The target is a type II toxin-antitoxin system HicB family antitoxin from Bacillota.

Target sequence: MKTLNDYMKMAYRMEIVEDKEEGGYVVSYPDLPGCITCGETIEAAVANAVDAKKAWIEAALEEEIEIHEPDNLEEDSGPFKLRIPRSLHR

Starting nanobody, numbered sequentially along the chain: QVQLVESGGGLVQAGGSLRLSCAASERTSSIINMGWFRQAPGKEREFVAAITWNGSNTDYADSVKGRFTISRDNNKNTISLQMNSLKPEDTAVYYCAASMRAVPLSSIKGYDHWGQGTQVTVSS

Structure prediction before any mutation:
Amino acid sequence: MKTLNDYMKMAYRMEIVEDKEEGGYVVSYPDLPGCITCGETIEAAVANAVDAKKAWIEAALEEEIEIHEPDNLEEDSGPFKLRIPRSLHR
Amino acid sequence: QVQLVESGGGLVQAGGSLRLSCAASERTSSIINMGWFRQAPGKEREFVAAITWNGSNTDYADSVKGRFTISRDNNKNTISLQMNSLKPEDTAVYYCAASMRAVPLSSIKGYDHWGQGTQVTVSS
Repeated sequence: MKTLNDYMKMAYRMEIVEDKEEGGYVVSYPDLPGCITCGETIEAAVANAVDAKKAWIEAALEEEIEIHEPDNLEEDSGPFKLRIPRSLHR
Repeated sequence: QVQLVESGGGLVQAGGSLRLSCAASERTSSIINMGWFRQAPGKEREFVAAITWNGSNTDYADSVKGRFTISRDNNKNTISLQMNSLKPEDTAVYYCAASMRAVPLSSIKGYDHWGQGTQVTVSS
């Protein structure tokens, strides 16, 4: 039912970790098991991660592997509900 | 060229345990995911468990969850599969596999390199 483009629009969390041993940065998507890549700079690593997400989803759709959707931002139990404005995205 | 070598297979009674190991022939950052698949006689090869090279994600087939645990060595070139509470249905050749691409951990088509396999036999 959902297409590659649908999943690419979803807000999957990235985790970025510096690799002090080999240098560079590792990016993974916790909600997409096995979707991990790296790059020499943060910019390169993130660009590679977007490509990896696309390839991962394409493989999952082809093999009919379940693709978990990212959790919505939980409603905060505090006095206000907050979201990041689009103007702060790049 | 990456070569994968499995060890630890053997014969064990039902309810017993085995630990499989798989070592890559050379240290390389090209391996992204490693895992275990198995094939019983007359059946298709099926996913068992897999782990990312940095250990951040694991995945397991439903039939082995809670009984099998995949782990990796600190140096990232060796994975292990601890198999507890073994059943006769677990009897199969177990294959180590590695992927050079970011694919779903359970994707059989995503694994580019395969070991020769190690036999696990669980008797009643």

Every structure here, and every gain, loss or tie, is a computational estimate rather than a measurement.

Start with W53F/N57Q/V103A. In the binder's CDR2, W53 rests on target V26 and I36, and N57 on target P33; in CDR3, V103's backbone hydrogen-bonds to target W56. With these mutations included, the binder is predicted to outbind the start, so this becomes the parent. F53 preserves the packing, the longer Q57 hydrogen-bonds to the backbone of target Y29 and G34, and A103 adds a backbone bond to G34. The extra bonds plausibly help, though the credit is shared.

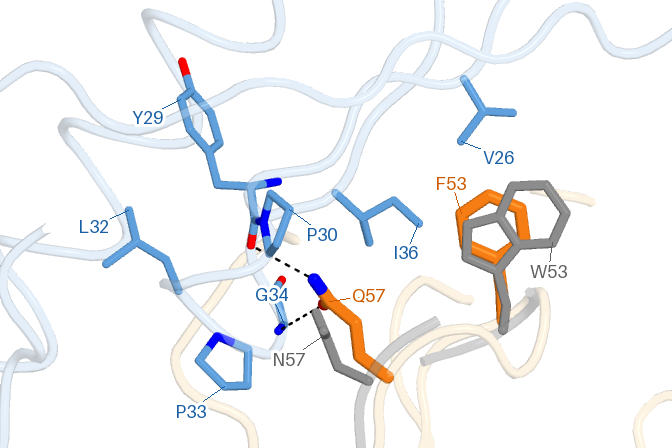
N57Q and W53F near target V26, Y29, P33, G34 and I36, with old side chains gray, new ones orange and target residues blue. Dashes in these pictures mark polar contacts in a single prediction; the text goes by what most predictions agree on, which may be fewer bonds.

F53M/A102T/S106F changes the ring on target V26 and I36, a CDR3 alanine against target A52, and a serine grazing target I65. Binding drops sharply, per the model. No reliable pose emerges, so contacts cannot explain the loss.

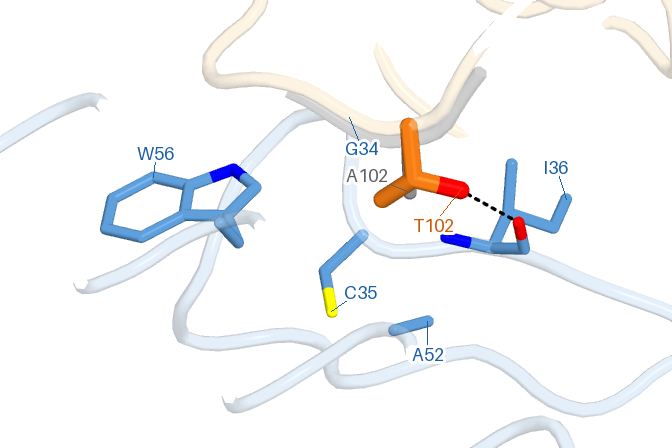
A102T beside target C35, A52 and W56.

F53L/L105R/S106A revisits binder positions 53 and 106 and replaces L105, which lies on target P33 and G34 and bonds to P33's backbone. The combination strongly disfavors predicted binding. L53 and A106 find no stable contact, R105 retains only the P33 packing, and A103 loses its G34 bond. Leucine may lack the ring's reach, and a charge probably suits this nonpolar loop poorly.

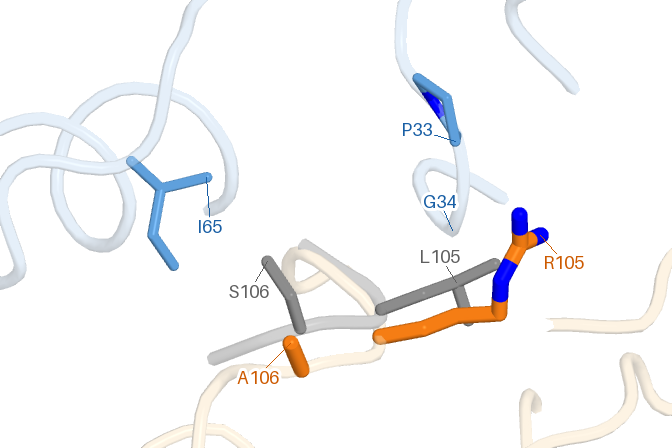
L105R and S106A with target P33, G34 and I65.

In F53I/N54V/A102R, the parent's F53 covers target V26 and I36, N54 only skims them, and A102 meets target A52. Here the model expects diminished binding. V54 takes over packing from a disengaged I53, and R102 hydrogen-bonds to target T37, but three bonds to the target's Y29 and G34 backbone vanish. Arginine's bulk may push the binder off that loop.

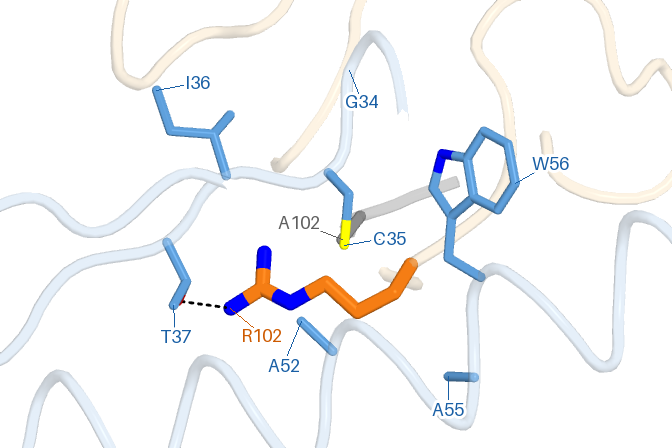
A102R among target C35, T37, A52 and W56.

S56G/S106H/I108V alters two binder serines that brush target I36 and I65, respectively, plus I108, whose backbone bonds to target E63. The prediction is a roughly neutral change, and the parent stays. G56 loses contact, H106 settles against I65, and V108 loses the bond. These positions seem peripheral, or their effects cancel.

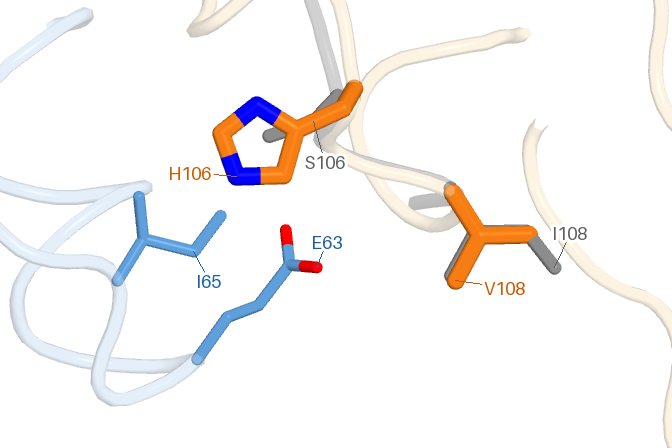
I108V and S106H near target E63 and I65.

For N54I/S107I/K109H, binder N54 skims target V26 and I36, S107 hydrogen-bonds to target E63, and K109 leans on E63 and salt-bridges to target E62. The variant is predicted to lose affinity. I107 packs against target A59, E63 and I65, but I54 makes no lasting contact and H109 drops the bridge. F53's packing and L105's backbone bond also go, suggesting that the added bulk shifts the binder.

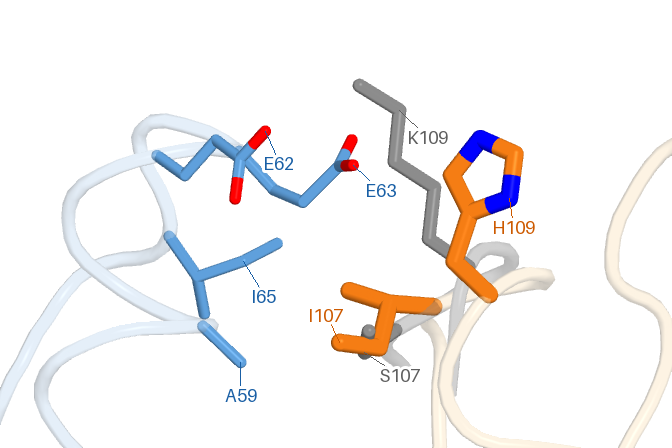
S107I and K109H facing target A59, E62, E63 and I65.

N33R/A103I/S107T replaces three hydrogen-bonding binder residues: CDR1's N33 bonds to target G34, A103 to G34 and W56, and S107 to E63. With these included, the binder is expected to fall far short of the parent. The model cannot place it reliably. Crowding is conceivable, since all three side chains grow, but no contacts confirm it.

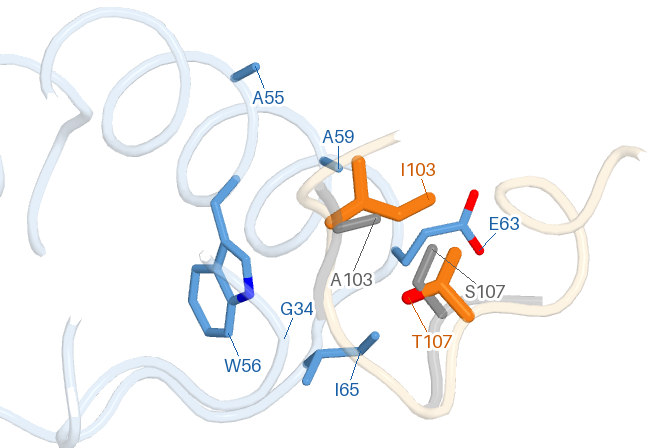
A103I and S107T near target G34, W56, A59 and E63.

S29G/A103V/I108V changes a CDR1 serine with no stable contact, along with the binder residues whose backbones bond to target G34 and W56 (A103) and E63 (I108). Binding holds about steady, per the model, and the parent is retained. G29 stays clear, V108 keeps its bond, and V103 loses only the G34 bond. Since valine can return so cheaply, V103A probably was not the main source of the earlier gain.

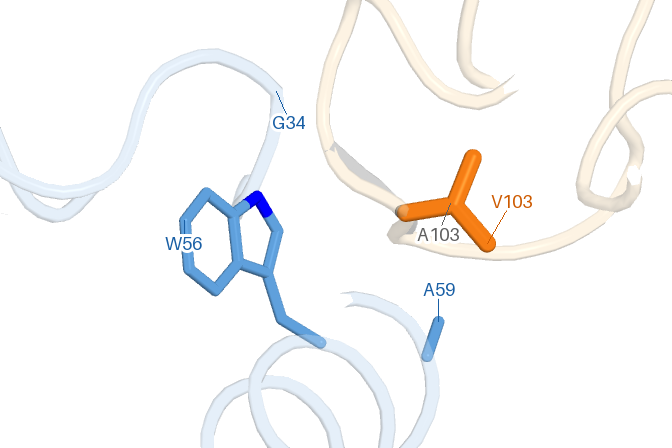
A103V beside target G34, W56 and A59.

In T52E/F53Y/G110N, binder T52 sits on target I36, F53 on V26 and I36, and G110 just reaches E63. The set has a roughly neutral influence on predicted binding and is not adopted. E52, Y53 and N110 hydrogen-bond to target G34, D19 and E63, respectively, while Q57 loses its G34 bond and I108 its E63 bond. This looks like an even trade, with an aromatic ring still on I36.

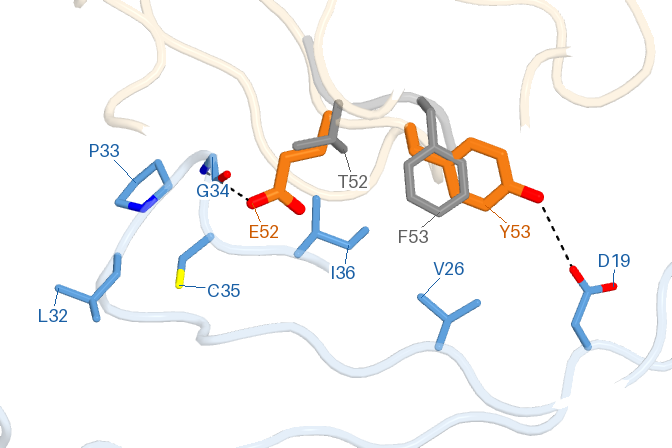
T52E and F53Y near target D19, V26, G34 and I36.

I32L/N33I/S107A swaps CDR1's I32, which grazes target G34 and I36, and removes two hydrogen-bonding side chains, binder N33 (to G34) and S107 (to E63). The model expects improved binding, and this candidate becomes the parent. L32 packs on I36, I33 covers G34, and A107 lies lightly by E63 and I65. Binder Q57 and A102 also gain packing on target P33 and C35. A closer nonpolar fit apparently outweighs the lost bonds.

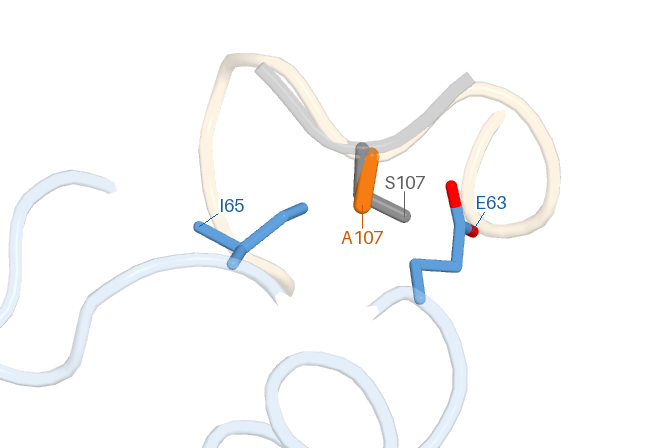
S107A next to target E63 and I65.

L32I/K109G/G110A changes the binder's leucine on target I36, the lysine engaging target E62 and E63, and the glycine skimming E63. The predicted effect is about neutral, so the parent stands. I32 loosens, A110 stays marginal, and G109 keeps only a backbone bond to E63. The salt bridge seems dispensable, and the previous gain likely owes more to N33I or S107A than to I32L.

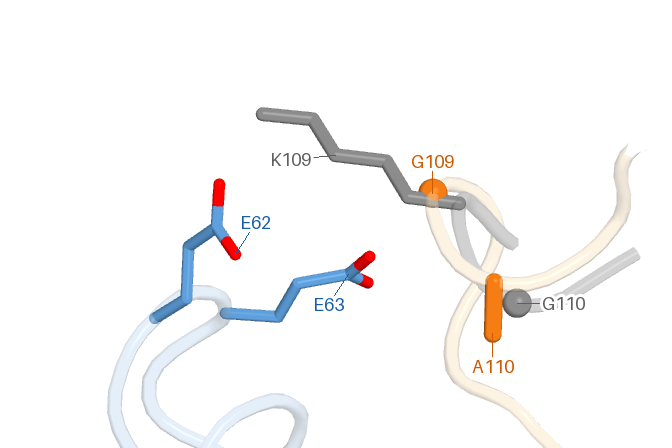
K109G and G110A near target E62 and E63.

With S56I/L105F/A107T, the binder residues replaced are S56, barely reaching target I36, L105, on P33 and G34, and A107, just short of packing on E63 and I65. The variant is expected to lose affinity. I56 finds no stable partner, F105 keeps leucine's contacts, and T107 presses on E63. K109 gains a salt bridge to E63, but both backbone bonds to it disappear, perhaps because the larger residues displace CDR3.

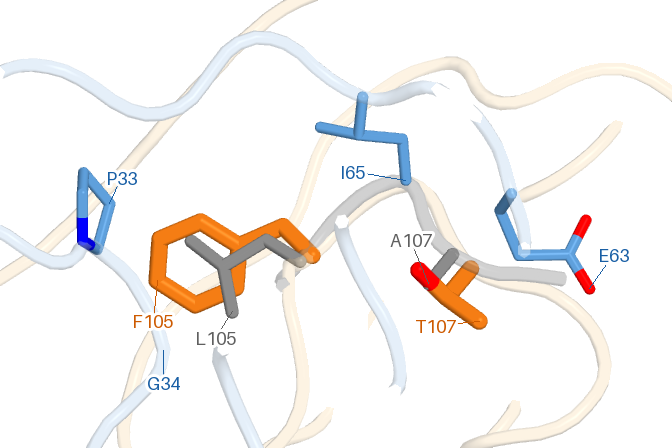
L105F and A107T with target P33, G34, E63 and I65.

L32V/Q57I/A103F changes binder L32 on target I36, Q57 with its bonds to the Y29 and G34 backbone, and A103 with its bonds to G34 and W56. With these included, the binder is predicted to trail the parent by a wide margin. V32 loosens, I57 retains only packing on target P33, and F103 reaches target A59 but loses the W56 bond. Isoleucine cannot replace an amide's hydrogen bonds, which likely contributes.

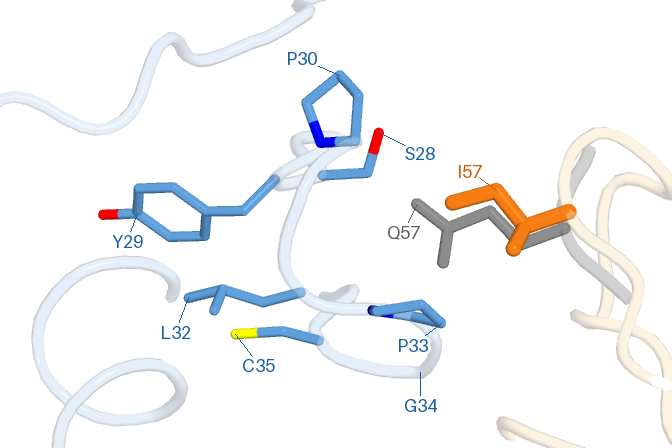
Q57I against target Y29, P30, P33 and G34.

F53L/Q57F/A107I again replaces the ring on target V26 and I36, the glutamine bonding to Y29 and G34, and the alanine near E63 and I65. Binding falls steeply, per the model. F57 packs on target P30 and P33, and I107 on E63 and I65, but L53 only brushes V26 and binder P104 leaves I65. The new packing seems poor compensation for the ring and the amide.

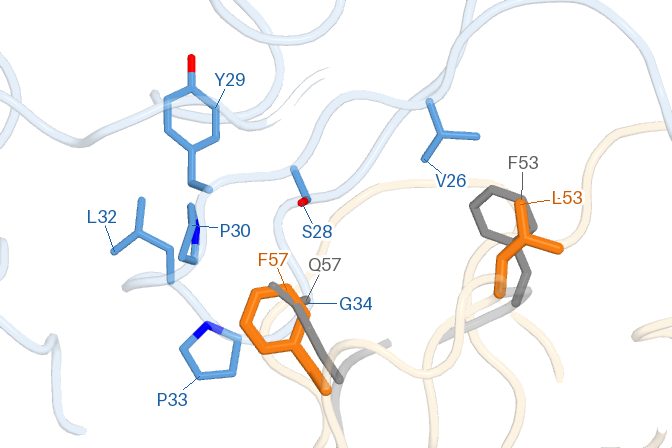
Q57F and F53L near target V26, Y29, P30, P33 and G34.

In I33R/A102S/S106G, binder I33 covers target G34, A102 sits against C35 and A52, and S106 grazes I65. The combination disfavors predicted binding. G106 remains marginal, R33 hardly reaches G34, and S102 bonds to A52's backbone but leaves C35. A103 also loses its G34 bond. This patch probably prefers nonpolar partners.

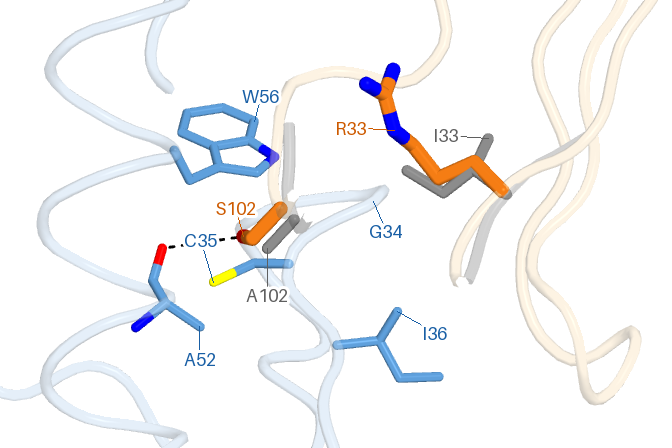
A102S and I33R around target G34, C35 and A52.

F53Q/A103Y/P104L replaces the ring on target V26 and I36, the alanine bonding to G34 and W56, and the CDR3 proline against W56, A60 and I65. The model expects greatly diminished binding. Q53 makes only glancing contact. Y103 and L104 both reach target A59, but the W56 bond and both backbone bonds to E63 are lost. Extra bulk and the loss of proline's rigidity may distort the loop.

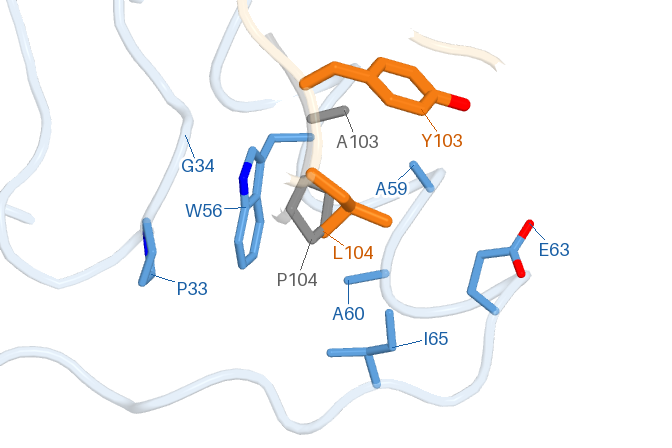
P104L and A103Y facing target W56, A59, A60 and I65.

The best design overall carries I32L/N33I/W53F/N57Q/V103A/S107A. Its modelled interface is confident, and it is predicted to bind far better than the start.

Final sequence: QVQLVESGGGLVQAGGSLRLSCAASERTSSILIMGWFRQAPGKEREFVAAITFNGSQTDYADSVKGRFTISRDNNKNTISLQMNSLKPEDTAVYYCAASMRAAPLSAIKGYDHWGQGTQVTVSS

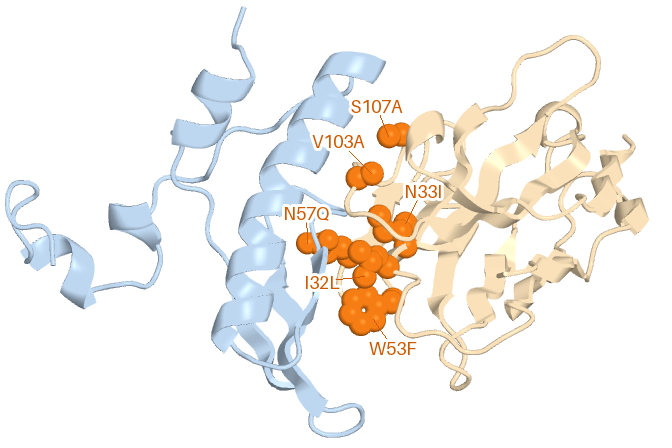
The final complex, with the target pale blue, the binder pale orange and side chains that differ from the start as orange spheres.

Every candidate carries three mutations, so preferences at single positions are inferences. The predictions favor nonpolar cover over the target's V26 and P33 to I36: an aromatic ring at binder position 53, leucine or isoleucine at 32, isoleucine at 33 and leucine at 105. Glutamine at 57 supplies hydrogen bonds to that loop's backbone. Against the target's A52 to I65, they favor compact CDR3 residues: alanine at 102 and 107, alanine or valine at 103, and proline at 104. Binder R27 and framework K76 salt-bridge to target E22 but are untested, while positions 109 and 110 look tolerant.

The mutations to avoid, going by the predicted losses, are nonaromatic residues at 53, arginine at 33 or 105, hydrophobic replacements for Q57, anything larger than alanine at 102 or than valine at 103, and threonine or isoleucine at 107.